# Side chains at the interface of a minibinder and a glyoxalase

The target was a glyoxalase from Actinomycetes, possibly a single domain of it.

Target sequence: MNRAVVWVLDQDSALAFFTDKFGLEVRADAPLGEGMRWVAVGAKAQPEVQVSLMVPGPPMMDPASAQQLTALIEKGVLVGCTFTVADCHAAFADLSARGVTFLQEPQPRPWGISATLRDDAGTVHEILQPHHQGQEATGWNPDRGRHGSPSLRPPEGFPRPPGRPTGGRTDGRRKR

Starting minibinder sequence: SKEALEREARRIYRRFERKMNDFWRRVDEEAARAAASGDPAAQLAAALGILSPEQREEFRRRFQSFMDQMDEVLSRENQ

Predicted complex (target, then binder):
Amino acid sequence: MNRAVVWVLDQDSALAFFTDKFGLEVRADAPLGEGMRWVAVGAKAQPEVQVSLMVPGPPMMDPASAQQLTALIEKGVLVGCTFTVADCHAAFADLSARGVTFLQEPQPRPWGISATLRDDAGTVHEILQPHHQGQEATGWNPDRGRHGSPSLRPPEGFPRPPGRPTGGRTDGRRKR
Amino acid sequence: SKEALEREARRIYRRFERKMNDFWRRVDEEAARAAASGDPAAQLAAALGILSPEQREEFRRRFQSFMDQMDEVLSRENQ
Repeated sequence: MNRAVVWVLDQDSALAFFTDKFGLEVRADAPLGEGMRWVAVGAKAQPEVQVSLMVPGPPMMDPASAQQLTALIEKGVLVGCTFTVADCHAAFADLSARGVTFLQEPQPRPWGISATLRDDAGTVHEILQPHHQGQEATGWNPDRGRHGSPSLRPPEGFPRPPGRPTGGRTDGRRKR
Repeated sequence: SKEALEREARRIYRRFERKMNDFWRRVDEEAARAAASGDPAAQLAAALGILSPEQREEFRRRFQSFMDQMDEVLSRENQ
């Protein structure tokens, strides 16, 4: 079993982000009494991997630590998960169309093609298309009907030198 | 049944809650003793809210046990 914790501010808001926008499935949403919930999500392609969505607070931590962690989440300085994708440009385009805010559009890095995004609480996550292990990039494939495009080149509308990048940034940029 | 699994999850959580409430109470008691000691390192750790290595290991053990038990319950529900 592989498990990670993502600290969130509101479990309903986080569930909507990770399922409706990000395409993960609900693995658990169990009431524990007195408003406490056990919430987990994961990729359909990796049933052994879970991400627990937890709100800072007792009994997981003392109230002072919970207040500090909550402040750090709200400040937007936390990093969360790296999600492997088969095609980073295709994933970027799809997630942007669904309203996901990206901080960095897909860029080649020594470890692969990488893009970074913010979740509903402002925590930064990465989507990564591995270079050397492109064949191993059979991992995360959200159950949103994506066909797994094998393209390893940026789309035509992904300029690095001139002006503003195209493809999927429109949701985060409004004239008004 | 789904209802039986949810009752089991609640029992697991309640046991964890009781153990952790006792743990935090003991942490507070130890911090109060450290603040009253003549040991400057212990006083500083208490002022910063830093857990001792023994306290960190107990926390890790209890949290991991809780997570493992909850994962087991979820595994049965998905079958």

All structures and binding outcomes described here were computed by a model, and none was measured.

## The helical face opposite target L32, W38 and P59

The first candidate carried R10A/Y13L in the binder's first helix. R10 had rested against target L32, while Y13 had reached target L32, M36 and P59. Under these substitutions, the predicted interface became weaker. The model could not place the variant reliably, so its contacts were unknown. Both new side chains were smaller and may have left target L32 poorly covered. The starting sequence remained the best design so far.

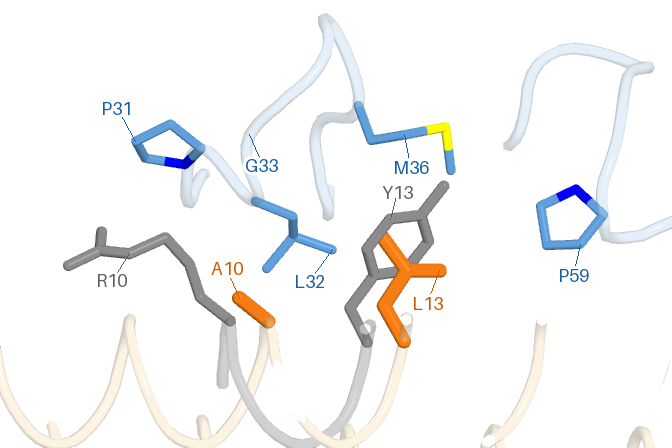
R10A/Y13L is shown near target L32, M36 and P59, with old side chains in gray, new ones in orange and target residues in blue. Only one of the repeated predictions is pictured each time, with dashes for its possible hydrogen bonds; some don't hold up in repeat predictions, and the text doesn't count them.

Y13M/F66W replaced the same tyrosine along with F66 of the binder's third helix, which had lain against target W38 and M60. Predicted binding by this variant trailed far behind that of the best design so far. No dependable structure emerged. Methionine may have been a poor substitute for a flat ring, or tryptophan too bulky beside target W38, but the two effects could not be separated.

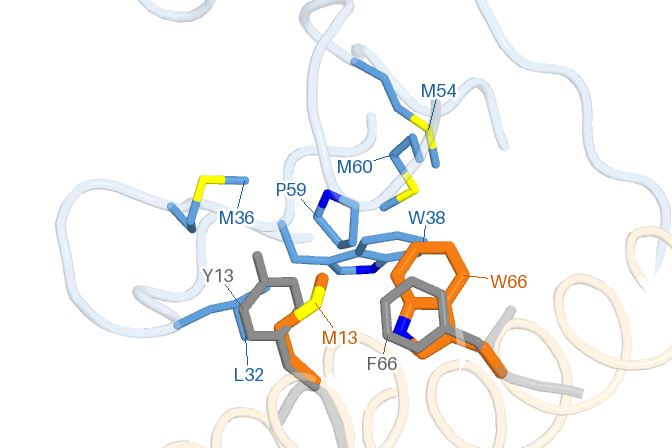
Y13M/F66W is overlaid on the earlier pose, near target L32, M36, W38, P59 and M60.

R10E/E17M altered two charged binder residues: R10, which had touched target L32, and E17, which had touched target P59. With this pair, the binder was predicted to hold the target less firmly. Its placement was uncertain. A negative charge at position 10 may have been unwelcome near the loop bearing target E34, although E17M could also have been responsible.

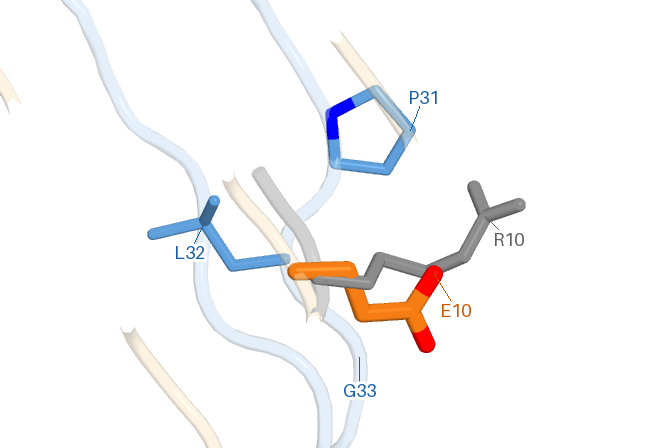
R10E is shown beside target P31, L32 and G33.

In R14V/D68N, binder R14 had only grazed target L32, G33 and E34, whereas D68 had formed a salt bridge with target R3. Per the model, binding moved neither up nor down to any clear extent, and the pair was not kept. V14 made no lasting contact, N68 hydrogen-bonded to target R3, and binder M70 gained contact with target L32. A neutral amide can still accept a hydrogen bond from arginine, which may explain why the charge at position 68 seemed dispensable.

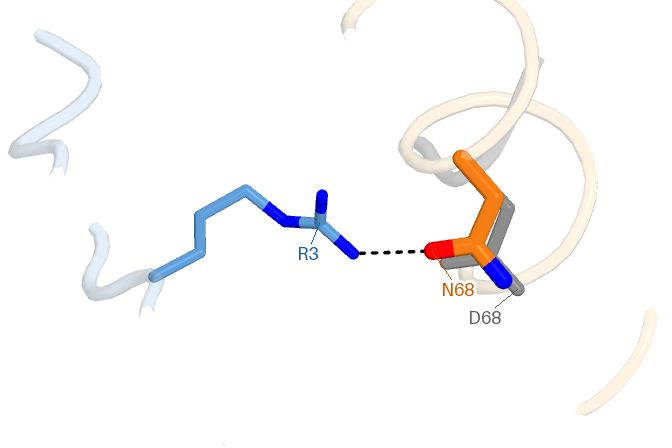
D68N is shown with target R3.

The next candidate was N21W/F66L. Binder N21 had brushed target P59, and F66 had met target W38 and M60. Modelled engagement of the target persisted essentially unchanged, so the starting design stayed in place. W21 reached target P58, while L66 retained only target M60. Binder M67 also lost target W38, but binder A9 and V73 picked it up, and L74 reached target R27. These gains and losses may have cancelled.

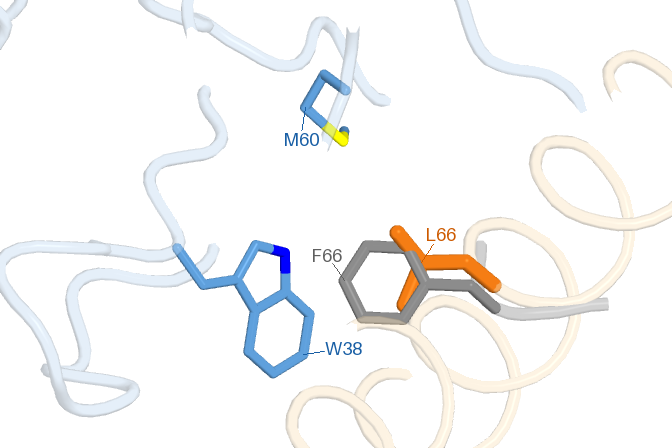
F66L is shown beside target W38 and M60.

## The target's strands and its P59 loop

M67Y/D71M changed the third helix where it crossed the target's strands. M67 had contacted target R3, W38 and M54, and D71 had lain against target R3 in a salt bridge. For this pair, the model expected binding to fall. It gave no trustworthy arrangement to inspect. Burying a tyrosine hydroxyl among largely nonpolar neighbours may have been costly, or the long methionine may have fitted poorly beside target R3.

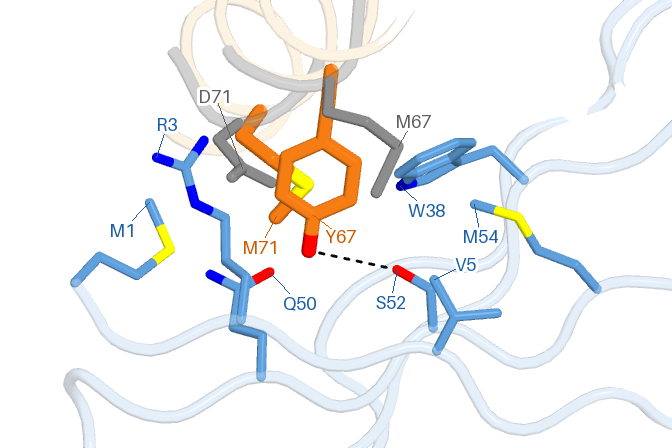
M67Y/D71M is shown among target R3, V5, W38, Q50 and M54.

F16I/E17D shortened two neighbours in the first helix. F16 had covered target P59 and M60, and E17 had also leaned on that proline. Under these substitutions, the computed interface became much weaker, and the starting design was again retained. New contacts could not be assigned. Reduced reach toward the loop was a plausible cause, as was the low helix-forming tendency of aspartate.

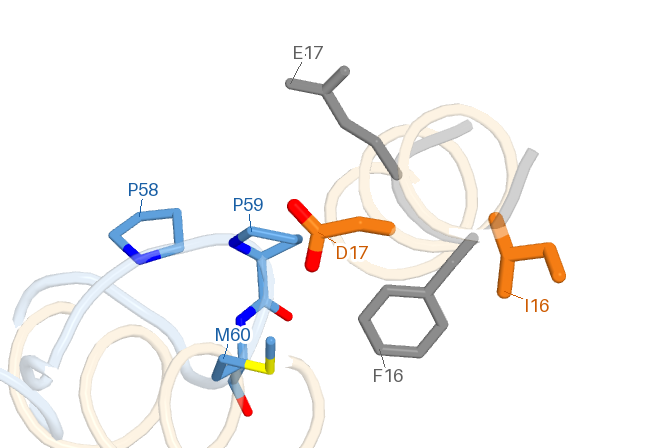
F16I/E17D is superimposed on the earlier pose, beside target P58, P59 and M60.

R76P was a single substitution in the loop following the binder's third helix, where the arginine had made no consistent contact with the target. Predicted binding by this variant surpassed that of the best design so far, and R76P was carried forward. P76 settled against target R27, binder M70 reached target L32, and binder D71 gained a hydrogen bond to target Q50. Proline restricts the backbone and may have steadied the tail. Removing a positive charge near target R27 could also have helped.

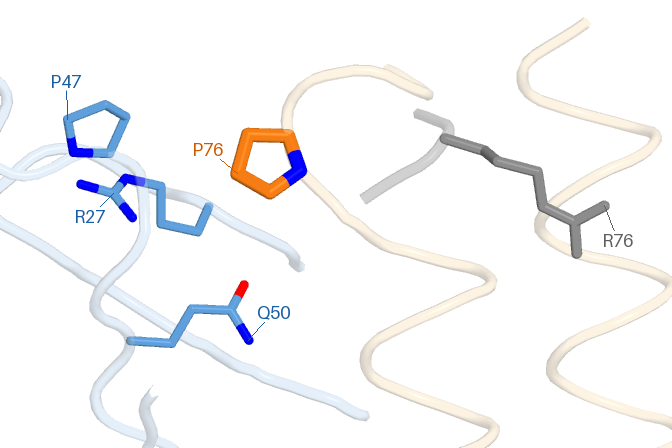
R76P is shown near target R27, P47 and Q50, with the old binder overlaid on the new pose.

On this new background, M67F/D71V replaced the methionine that had touched target R3, W38 and M54 and the aspartate that had bonded to target R3 and Q50. With these substitutions, the binder was expected to hold the target about as firmly, and they were not adopted. F67 contacted target R3, V5, W38 and S52, while V71 rested on target R3 and Q50. Nonpolar contact may have compensated for the lost polar bonds. The contrast with M67Y/D71M suggested that neither a ring at position 67 nor a missing charge at 71 was necessarily harmful.

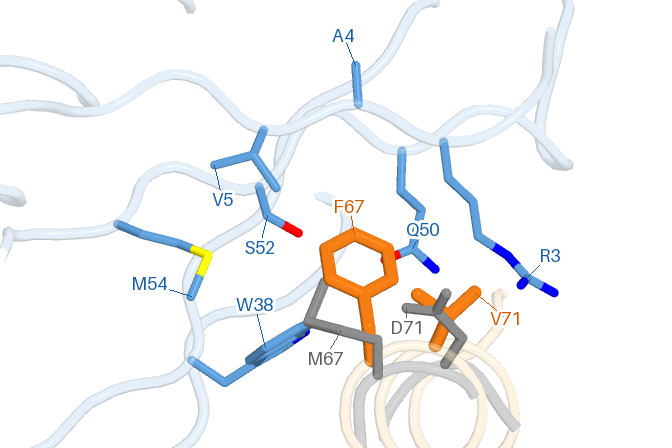
M67F/D71V is shown with target R3, V5, W38, Q50, S52 and M54.

R10N/F66L revisited binder R10, which had lain along target L32, and F66, which had adjoined target W38 and M60. Per the model, binding moved sharply downward from the best design so far. The bound geometry was unresolved. Because F66L had been tolerated earlier, suspicion fell on R10N, which removed the long arginine stem that can cover a leucine. However, N21W might have masked a cost of F66L in that earlier candidate.

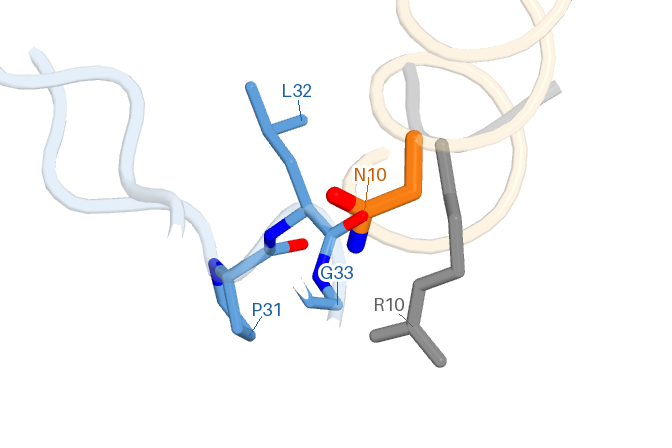
R10N is overlaid on the earlier pose, next to target P31, L32 and G33.

M20W/M67S exchanged two binder methionines, M20 against target P59 and M67 against target R3, W38 and M54. Predicted engagement of the target waned greatly, and no reliable complex was obtained. Serine was probably too small and polar for a site that had accepted methionine and phenylalanine. Tryptophan at position 20 may also have crowded the target's loop.

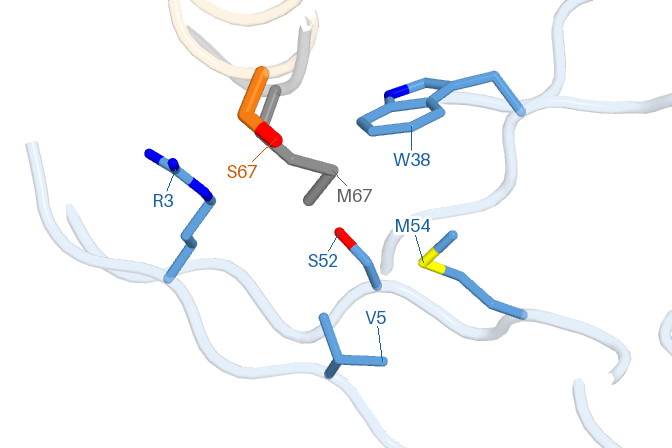
M67S is superimposed on the earlier pose, among target R3, V5, W38 and M54.

## Around target R27, P59 and M60

Q79M changed the binder's terminal residue, which had made only glancing contact with target R27. For this substitution, the model expected binding to hold roughly level, and glutamine was retained. M79 found no stable partner on the target. A hydrophobic side chain probably offered little at a chain end that was free to move.

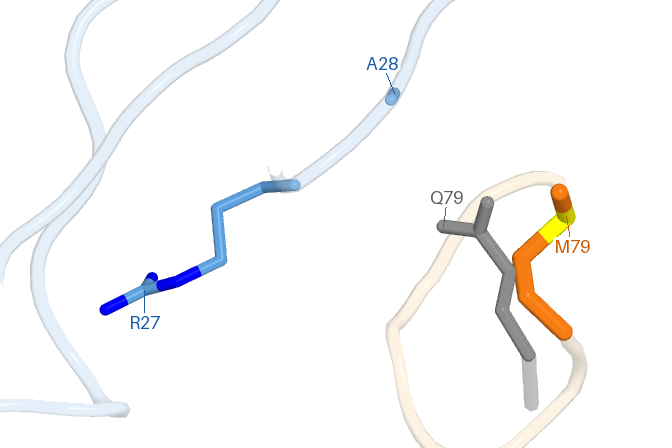
Q79M is shown near target R27 and A28.

F63W enlarged a ring in the third helix that had sat against target M54 and M60. Under F63W, the predicted interface became neither appreciably stronger nor weaker, and the substitution was set aside. W63 touched the same two methionines, while binder F66 lost contact with target M60. The larger ring appeared to redistribute contact without finding a new partner.

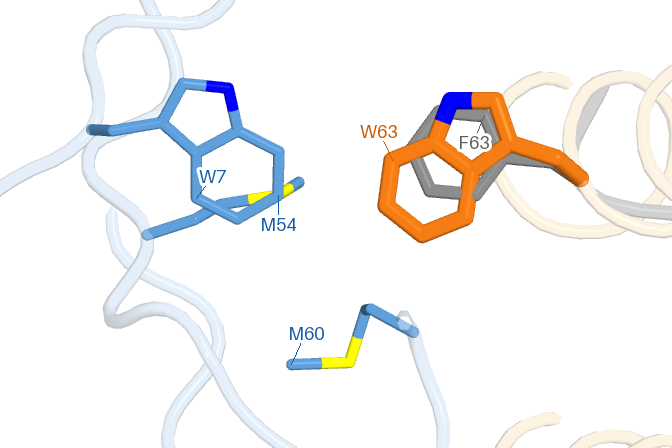
F63W is shown with target W7, M54 and M60.

Y13I/M20Y returned to the first helix, where Y13 had spanned target L32, M36 and P59, and M20 had met the same proline. Computed binding by this variant fell far short of that of the best design so far. The model settled on no credible placement. Every candidate that removed the Y13 ring had fared worse, as had both that put a ring at position 20. Each carried a second substitution, so these preferences remained inferences.

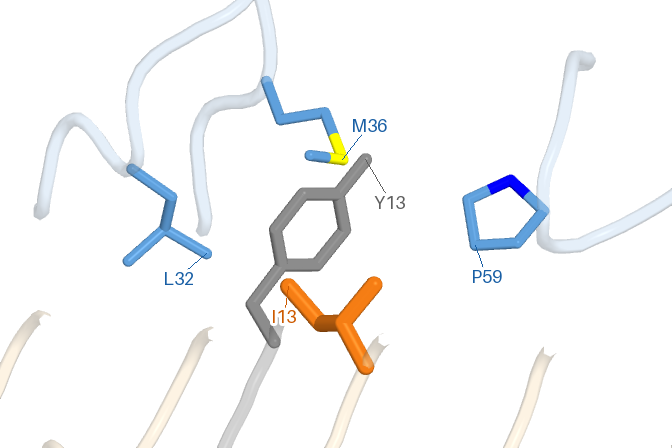
Y13I is shown beside target L32, M36 and P59.

## The third helix between target A28 and M60

In F63M/L74F, binder F63 had contacted target M54 and M60, and L74 had contacted target A30 and W38. With this pair, the binder was predicted to hold the target more firmly, and both substitutions joined R76P in the best design so far. M63 kept only target M60, whereas F74 spread across target A28, A30 and W38. Binder P76 gained target P47, and D71 lost its hydrogen bond to target Q50. The small alanines plausibly left room for a ring, making L74F the likelier contributor, though neither substitution was tested alone.

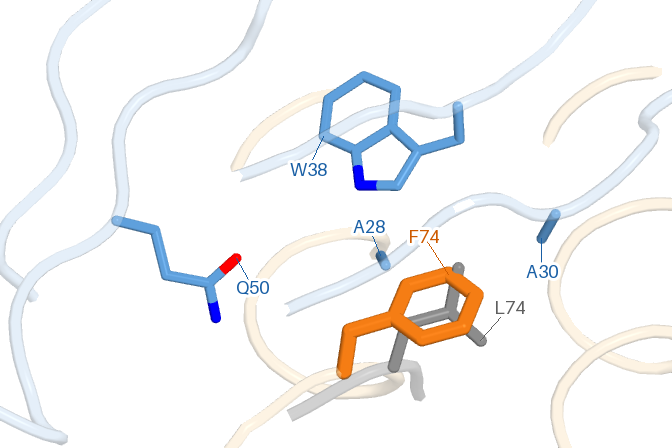
L74F is shown among target A28, A30, W38 and Q50.

E6F/F74S replaced binder E6, which had skimmed target D29, A30 and P31, and F74, which had covered target A28, A30 and W38. Per the model, binding moved steeply downward, and the candidate was dropped. Its contacts could not be read with confidence. Serine probably left the nonpolar patch beside target W38 exposed, although a poor fit of F6 could not be excluded.

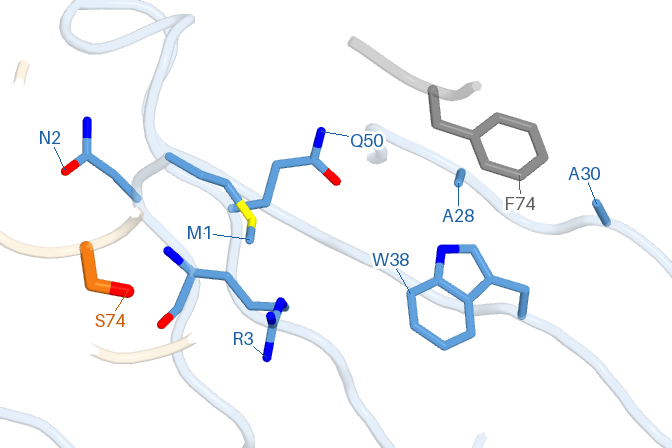
F74S is overlaid on the earlier pose, near target A28, A30, W38 and Q50.

F59H/Q64S altered two peripheral binder positions. F59 had lightly touched target M60, and Q64 had lacked a regular partner. Modelled engagement of the target intensified, and both substitutions were kept. H59 hydrogen-bonded to the backbone of target M60, S64 just reached target R3, and binder F66 lost its contact with target M60. Histidine has ring nitrogens that phenylalanine lacks, so the new backbone bond was a reasonable explanation, but a contribution from Q64S remained possible.

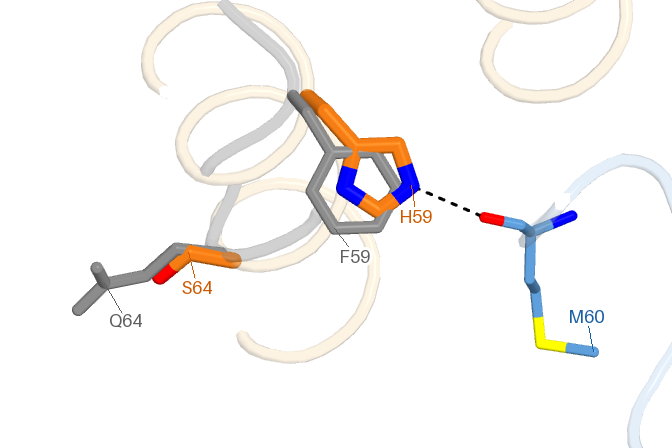
F59H/Q64S is shown with target M60.

## The whole interface

The best design overall carried F59H/F63M/Q64S/L74F/R76P. It was predicted to bind far better than the starting design, and its interface was modelled with confidence.

Final sequence: SKEALEREARRIYRRFERKMNDFWRRVDEEAARAAASGDPAAQLAAALGILSPEQREEHRRRMSSFMDQMDEVFSPENQ

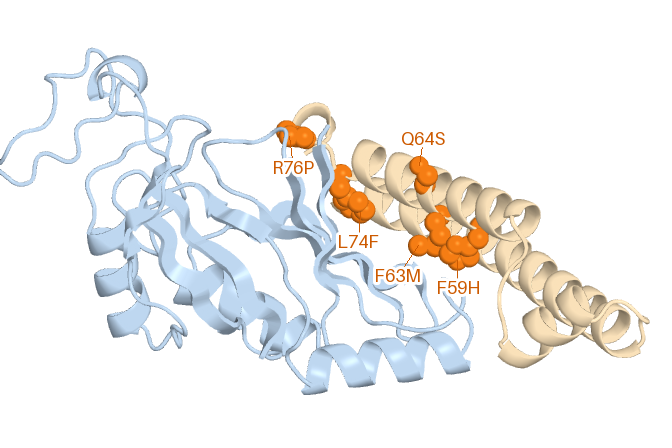
The final complex is shown with the target in pale blue, the binder in pale orange and side chains that differ from the start as orange spheres.

The predictions favored a binder that covered both the target's exposed strands and its loop from P59 to D62. In the first helix, this meant a long R10 against target L32, aromatic Y13 and F16 around target P59, and flexible E17 and M20 beside that proline. These preferences all came from paired substitutions. Binder W24 hydrogen-bonded to the backbone of target P59 but was never varied.

In the third helix, the predictions favored hydrophobic side chains around target W38: F66, methionine or phenylalanine at 67, the unvaried M70, and phenylalanine at 74. Position 63 accepted several sizeable nonpolar residues, and either salt bridge to target R3 could be exchanged for another kind of contact. At the margins, the favored design had a hydrogen-bonding histidine at binder position 59 and a proline at 76.

The changes to avoid, as judged from the pairs with poorer predicted binding, were shortening binder residues 10 or 17, removing the rings at 13 or 16, adding bulky rings at 20, enlarging the ring at 66, and placing polar groups at 67 or 74.